The target is preprotein translocase subunit TatB from Clostridiaceae bacterium, possibly a single domain of it.

Target sequence: MKQLNACGLSCPEPVLMVRNAVASGAETIEVKVDDPTPRENIIRFAENKGFKVSETQEDGVFVLMLTR

Starting antibody Fv, with heavy (HC) and light (LC) chains each numbered sequentially: VH: QVQLQQPGAELVQPGTSVRLSCKASGYTFTTYDIHWVKQRPGQGLEWIGEISPLFDITNYNEKFKTKATLTVDKSSSTAYMQLSSLTSEDSAVYYCTRDSEDTLAFAYWGQGTLVTVSA VL: DIQMTQSPASLSASVGETVTITCRASGNIDGFLAWYQQKQGKSPQLLVYNTKPYSDGVPSRFSGSESGTQYSLKINSLQPEDFGSYYCQHPGVGPYTFGSGTKLELK

Backbone model:
């Protein structure tokens, strides 16, 4: 499982971190983001790549689990 | 050095199909998507779709869903786009392109294939 | 889906002038916007991503800006090689919609 922390990062960095993990062949990725906009973009990107997305939220941090 | 090689031209008949090729070199083919873009003479750019070679996953612009079919051949590092049921509206330059390593924008472009659908 | 409304469609200017081309997104694209330059008979080339030149090979006279859903490409002190067509595009996560283009011509 690949674990990524994109909290505090500006666009496009959160999506780029996910893109690079997917490009390296990761099939299970956990991503933390602290803003709704990177969250929405990561979900859209991951679904376009055939990943299923589930999420939890803790203390204002979105935790996205990307699996395929 | 990243290169996307496309044939220069295709002359085709109305009502037929054509398959356009895009041979990639200078990078690991499966790590980046290939996108296809249409440009009619004197007109703007239209995104057709993308293919993710690693997973063979495609996404299409809704306008092109029944017109274009994207495939890859990983063994030859070649992406293909088939255009079906050709009409004069399909006469255009078709580019393949790849996103950059550090942005999501299209940094690498083929030279384009001019498709001419003759009456 | 996201539409990109680009203006003006054409623009005449002299070498040394400063020009601005605009592109409005129909929805929030969160800075996922690219600008391309296309010279006649050539492939498009990535020029600016978001607000900055894409690479060291792009002259610093090119810059982007954003305000809400409006994005602008500014070209300070035009050079002879800057004439051609310019396109904005929403890349990245889709839709990957291009603007209609701006033809920049020598006055």
């Amino acid at each position: 499982m690949k674990q990524l922390n994109a909290c505090g990062l500006s666009c496009p960095e959160p999506v780029l971190m996910v893109r690079n993990a997917v490009a390296s062949g990761a099939e299970t990725i956990e991503v933390k983001v602290d803003d709704p906009t990177p969250r929405e973009n990561i979900i859209r990107f991951a679904e376009n790549k055939g990943f299923k997305v589930s999420e939890t939220q803790e203390d204002g941090v979105f935790v996205l689990m990307l699996t395929r | 050095q990243v290169q996307l090689q496309q044939p220069g031209a295709e002359l085709v008949q109305p009502g037929t199909s054509v398959r356009l090729s895009c041979k990639a070199s200078g990078y690991t083919f499966t790590t980046y998507d290939i996108h296809w873009v249409k440009q009619r003479p004197g007109q703007g750019l239209e995104w057709i779709g993308e293919i993710s070679p690693l997973f063979d996953i495609t996404n299409y612009n809704e306008k092109f869903k029944t017109k274009a079919t994207l495939t890859v051949d990983k063994s030859s590092s070649t992406a293909y786009m088939q255009l079906s049921s050709l009409t004069s509206e399909d006469s255009a330059v078709y580019y393949c392109t790849r996103d950059s390593e550090d942005t999501l924008a299209f940094a690498y472009w083929g030279q384009g294939t001019l498709v001419t659908v003759s009456a | 889906d996201i539409q990109m409304t680009q203006s003006p469609a054409s623009l005449s200017a002299s070498v040394g002038e400063t020009v601005t081309i605009t592109c409005r997104a129909s929805g929030n694209i969160d800075g996922f916007l690219a600008w391309y330059q296309q010279k006649q008979g050539k492939s498009p080339q990535l020029l600016v991503y978001n607000t900055k030149p894409y690479s060291d090979g792009v002259p610093s006279r090119f810059s982007g800006s954003e305000s809400g859903t409006q994005y602008s490409l500014k070209i300070n002190s035009l050079q002879p090689e800057d004439f051609g067509s310019y396109y904005c595009q929403h890349p990245g996560v889709g839709p990957y919609t291009f603007g209609s283009g701006t033809k920049l011509e020598l006055k």

All structures and binding effects described here are computational predictions rather than laboratory measurements.

Trial 1 combines HC E50K and HC D102K. In the starting design, which is the initial reference, HC E50 forms a salt bridge with target K49, while HC D102 only grazes target L16 and R19. Checked in silico, the pair looks like a major downgrade. No reliable pose emerges. Both mutations put positive charge near basic target residues, so repulsion is plausible, though their effects are not separated.

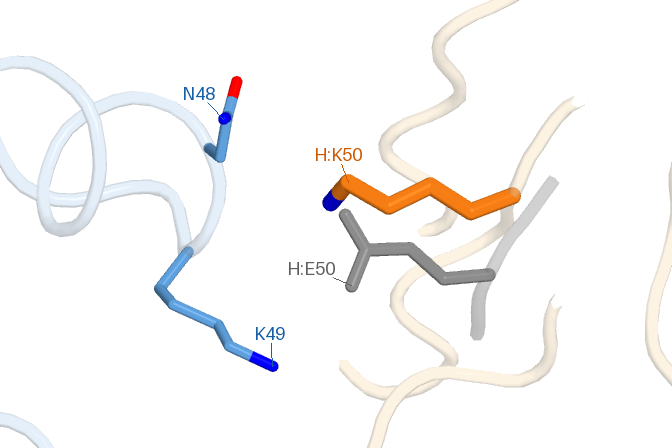
HC E50K beside target N48 and K49, with the old side chain gray, the new one orange and target residues blue. The close-ups each come from a single predicted structure, whose polar contacts are dashed; only those that persist from model to model count as bonds in the text.

Trial 2 makes HC F55L, at a CDR-H2 position that packs against target V22 and R68. Predicted binding after this mutation is better than that of the reference. The leucine contacts target K49 and R68, and may fit their aliphatic stems better than a rigid ring does. Although LC D30 loses target C11 and LC V93 loses target R44, the variant becomes the reference.

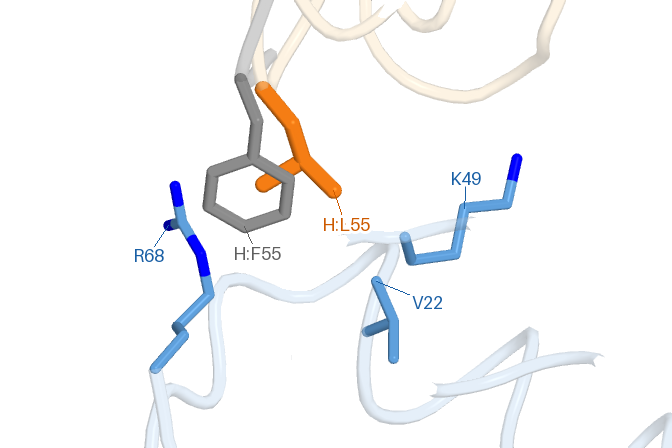
HC F55L with target V22, K49 and R68.

Trial 3 pairs HC N59Y with LC N50T. HC N59 hydrogen-bonds to the backbone of target N48, and LC N50 lies marginally against target C11 and P12. For this variant, the predicted strength of binding shrinks. The tyrosine packs on target N48 without the hydrogen bond, the threonine makes no stable contact, and LC V93 loses its backbone bond to target N48. Reduced hydrogen bonding there may explain the decline, and neither mutation is kept.

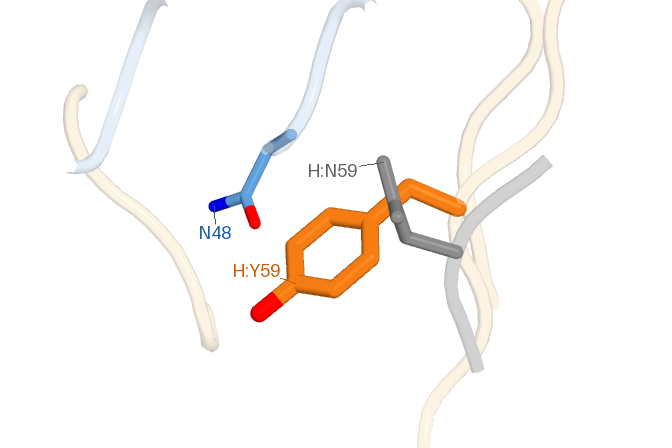
HC N59Y with target N48.

Trial 4 introduces HC L55Y, replacing the leucine that rests on target K49 and R68. In silico, this looks like a large step down. The tyrosine hydrogen-bonds to target E27 and the G25 backbone, but the target K49 contact goes, as do HC L54 packing on target A23 and the HC N59 bond to target N48. The longer, polar ring probably displaces CDR-H2 at a cost its new bonds cannot repay. Leucine stays.

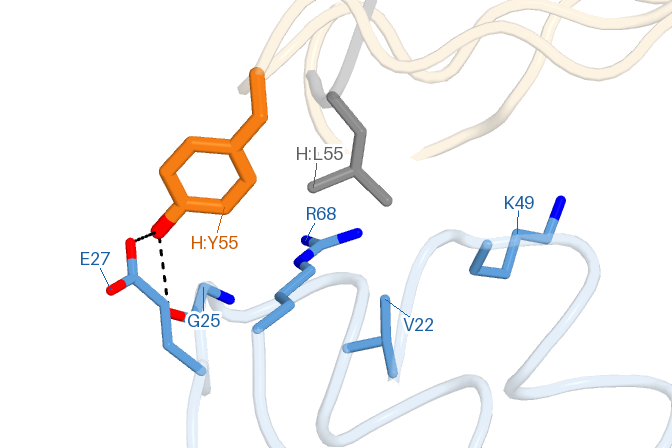
HC L55Y with target V22, G25, E27, K49 and R68.

Trial 5 combines HC E50K with LC D30N, changing the salt-bridge partner of target K49 and a CDR-L1 residue that packs on target T37. Modelled binding is far worse than that of the reference, which stands. The complex has no dependable pose. Sharing this result with trial 1 points to the charge reversal at HC 50, although it is never tested alone.

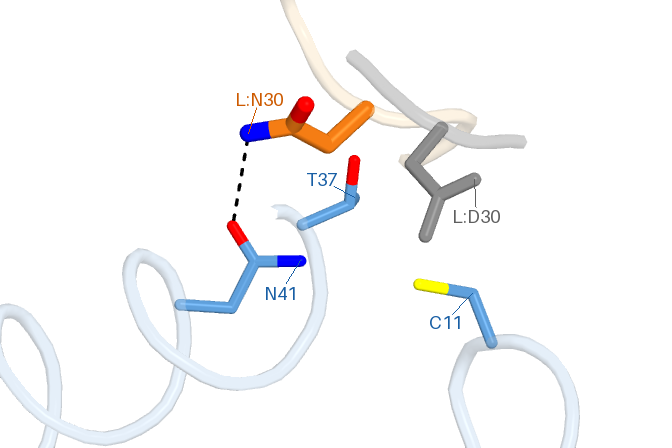
LC D30N with target C11, T37 and N41.

Trial 6 makes HC I57L and LC D30L, whose original residues pack on target K49 and T37, respectively. For this variant, the computed strength of binding grows. HC L57 keeps its contact, while LC L30 spreads across target T37, E40, N41 and R44 and bonds to N41 through its backbone. HC E50 and HC N59 gain hydrogen bonds to target N48, although three bonds elsewhere disappear. Broader packing on the helix, with an acid removed near target E40, may account for the gain, but neither mutation is isolated. Both enter the reference.

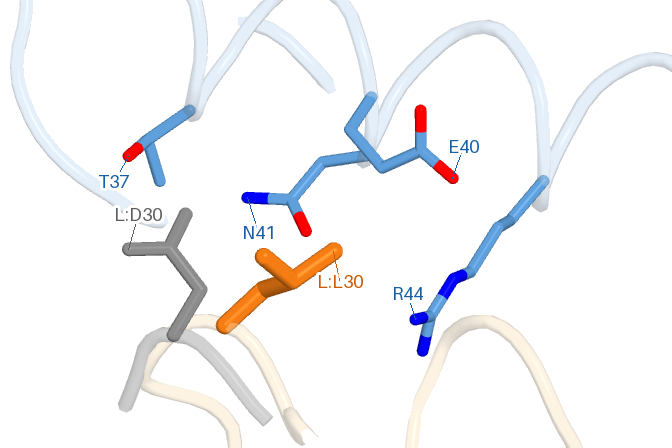
LC D30L with target T37, E40, N41 and R44, the old binder laid onto the new pose.

Trial 7 introduces LC G94I at a CDR-L3 glycine with no stable target contact. Checked computationally, it looks like a severe downgrade. The isoleucine packs on target N48, but HC E50 and HC N59 each lose a hydrogen bond to that residue, and LC N28 loses its backbone bond to target R44. The branched side chain probably crowds a polar site or strains the loop, and glycine is retained.

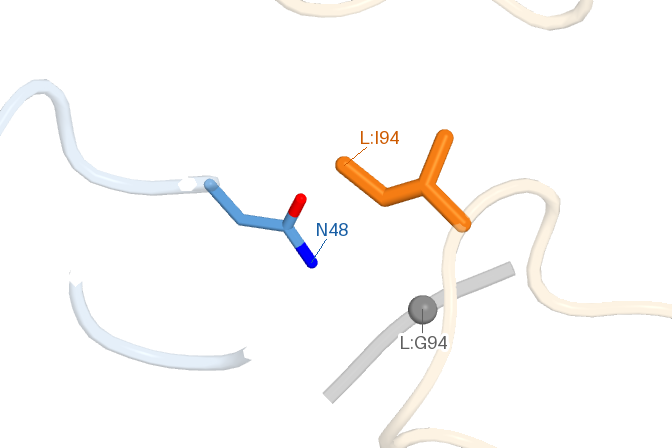
LC G94I with target N48.

Trial 8 pairs HC S100T with LC V93A. The backbone of HC S100 hydrogen-bonds to target R19, and LC V93 packs on target V15, R44 and F45. Predicted binding falls far below that of the reference. The threonine only brushes target R19, the alanine reaches only target R44, and LC L30 loses part of its hold on the helix. Lost hydrogen bonding and lost hydrophobic packing could both contribute, and the pair is dropped.

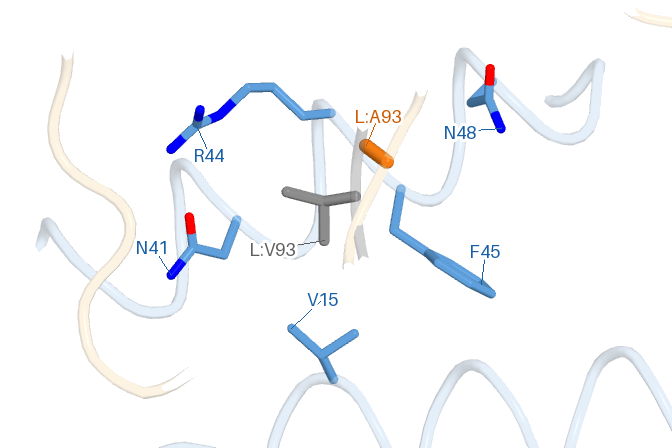
LC V93A with target V15, N41, R44, F45 and N48.

Trial 9 combines HC L55W and LC Y96L. The leucine now contacts target V22, K49 and R68, and the tyrosine hydrogen-bonds to target N48. For this variant, the expected strength of binding shrinks sharply, so the reference is unchanged. No credible pose is found. Tryptophan may be too bulky, consistent with the other rings at HC 55, while leucine at LC 96 cannot supply the hydroxyl's bond.

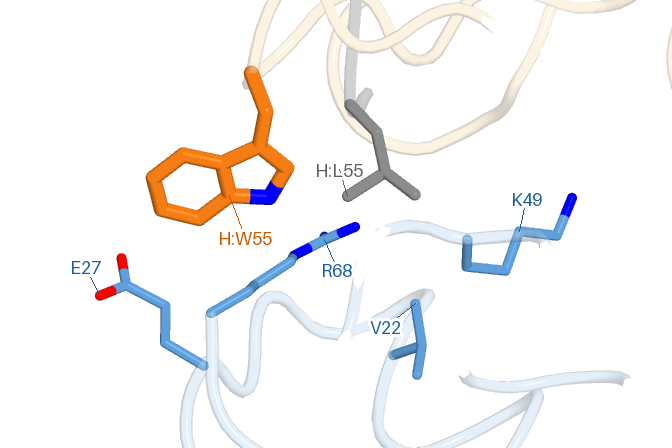
HC L55W with target V22, E27, K49 and R68.

Trial 10 makes HC N59G, replacing an asparagine that bonds to both the backbone and side chain of target N48. In silico, this looks like a substantial loss. Glycine makes no lasting contact, and new bonds from LC H90 and LC G94 to target R44 evidently do not compensate. Together with trial 3, this suggests that the amide's hydrogen bonds matter, and asparagine remains.

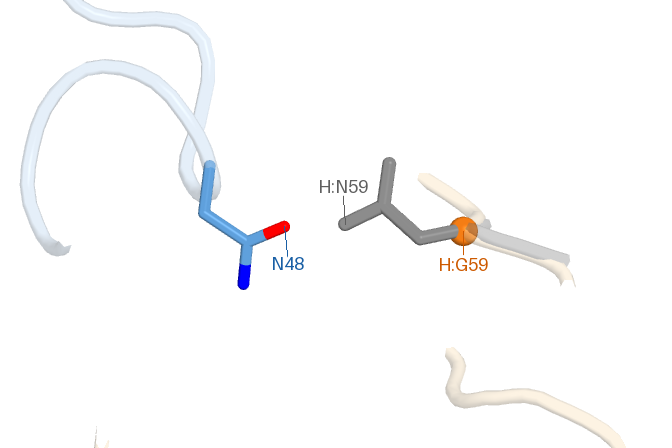
HC N59G with target N48.

Trial 11 pairs LC F32Q with LC G94Y. The phenylalanine covers target C11, P12, V15 and N41, while the glycine has no consistent partner. Computed binding is much worse than that of the reference, and both mutations are discarded. The pose becomes uncertain. Glutamine is a polar match for a largely apolar patch, and tyrosine adds bulk where isoleucine fared poorly, so either could be responsible.

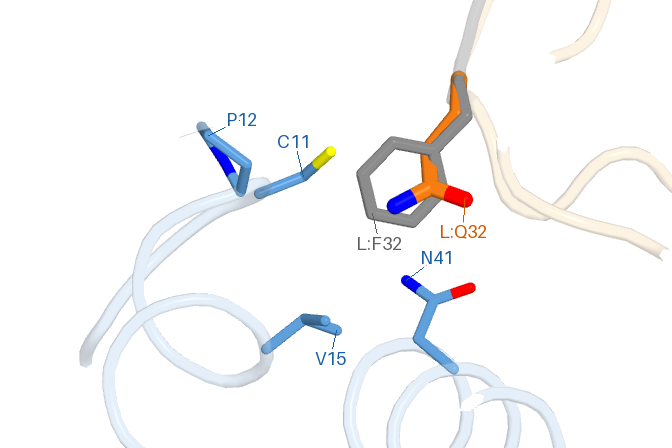
LC F32Q with target C11, P12, V15 and N41, the variant laid onto the earlier design's pose.

Trial 12 makes HC L57Y and LC L30Q. The first leucine rests on target K49, and the second spans target T37, E40, N41 and R44. For this variant, the predicted strength of binding drops steeply. The tyrosine extends to target N48 and G50, but HC E50 and HC N59 each lose a bond to N48, and the glutamine retains only target T37. Crowding at one site and reduced packing at the other are plausible causes. Both leucines stay.

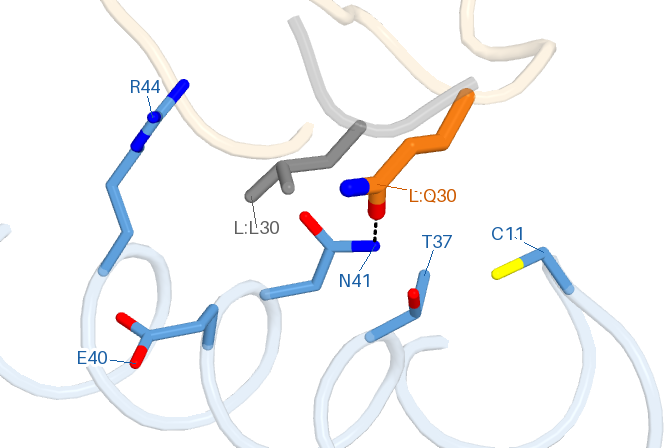
LC L30Q with target C11, T37, E40, N41 and R44.

Trial 13 combines HC D99E and LC F32L. The CDR-H3 aspartate forms a salt bridge with target R19, and the phenylalanine packs on target C11, P12, V15 and N41. Checked in silico, the pair looks like an upgrade. Glutamate preserves the bridge, leucine contacts only target C11 and N41, and LC V93 loses target V15. These contacts do not explain the gain, though the longer acid might reach the arginine more comfortably. Both mutations join the reference.

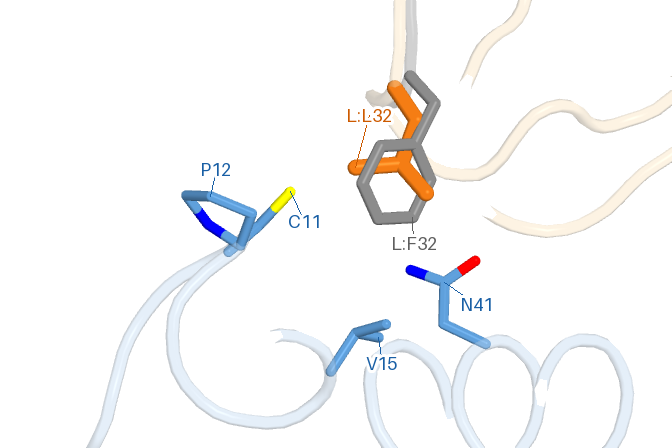
LC F32L with target C11, P12, V15 and N41.

Trial 14 introduces HC D102S, at a residue only lightly touching target L16 and R19. Predicted binding is on par with that of the reference, which is retained. Serine is equally peripheral, suggesting that the negative charge here contributes little.

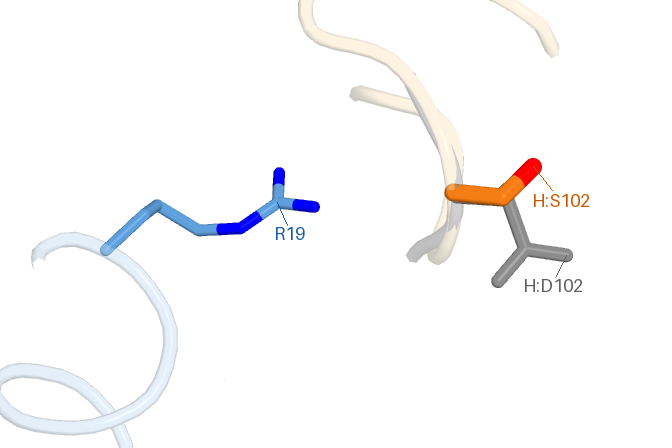
HC D102S with target R19.

Trial 15 pairs LC L33F with LC P91D, neither at a position in steady contact with the target. For this variant, the modelled strength of binding shrinks greatly. The new residues also make no stable contact, yet the bonds from LC N28 to target R44 and from LC Y96 to target N48 disappear. The mutations probably disturb loop support indirectly, and neither is kept.

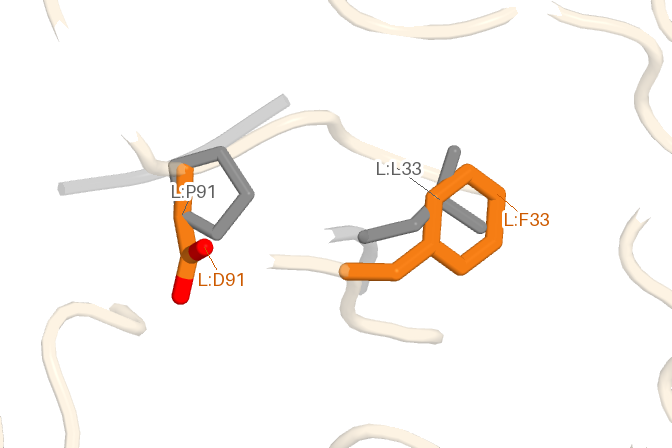
LC P91D and LC L33F, with no target residue close enough to be drawn.

The best design is the trial 13 variant, carrying HC F55L, I57L and D99E with LC D30L and F32L. Its modelled interface is confident, and its predicted binding is far better than that of the starting design.

Final sequence: VH: QVQLQQPGAELVQPGTSVRLSCKASGYTFTTYDIHWVKQRPGQGLEWIGEISPLLDLTNYNEKFKTKATLTVDKSSSTAYMQLSSLTSEDSAVYYCTRESEDTLAFAYWGQGTLVTVSA VL: DIQMTQSPASLSASVGETVTITCRASGNILGLLAWYQQKQGKSPQLLVYNTKPYSDGVPSRFSGSESGTQYSLKINSLQPEDFGSYYCQHPGVGPYTFGSGTKLELK

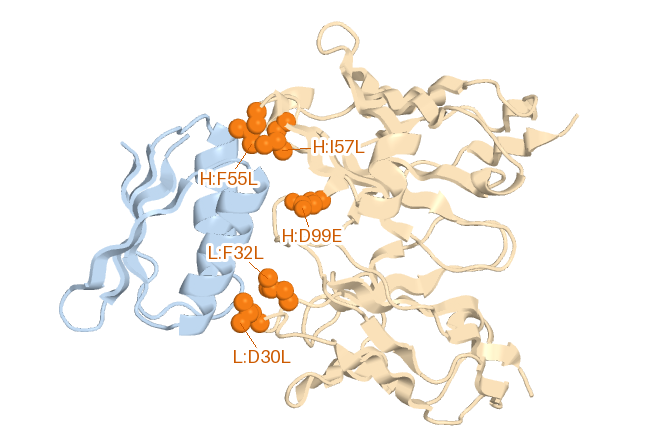
The final complex, with the target pale blue, the binder pale orange and side chains that differ from the start as orange spheres.

The predictions favor acidic partners for two basic target residues: HC D33 and E50 for K49, and HC E99 for R19, which also bonds to the backbone of HC S100 and E101. Target N48 is best served by hydrogen bonds from HC E50, HC N59 and LC Y96. Around these polar anchors, the favored side chains are medium-sized and aliphatic: leucines at HC 55 and 57 against target K49, leucines at LC 30 and 32 around target N41, and LC V93 against target R44 and F45. Of these leucines, only HC L55 shows a benefit on its own.

The predictions argue against large rings at HC 55, bulk at LC 94 and loss of the HC N59 amide. Paired mutations also suggest avoiding positive charge at HC 50, glutamine at LC 30 or 32, and changes to the residues supporting the LC loops. Added contacts appear to be a poor trade when they cost the hydrogen bonds around target N48.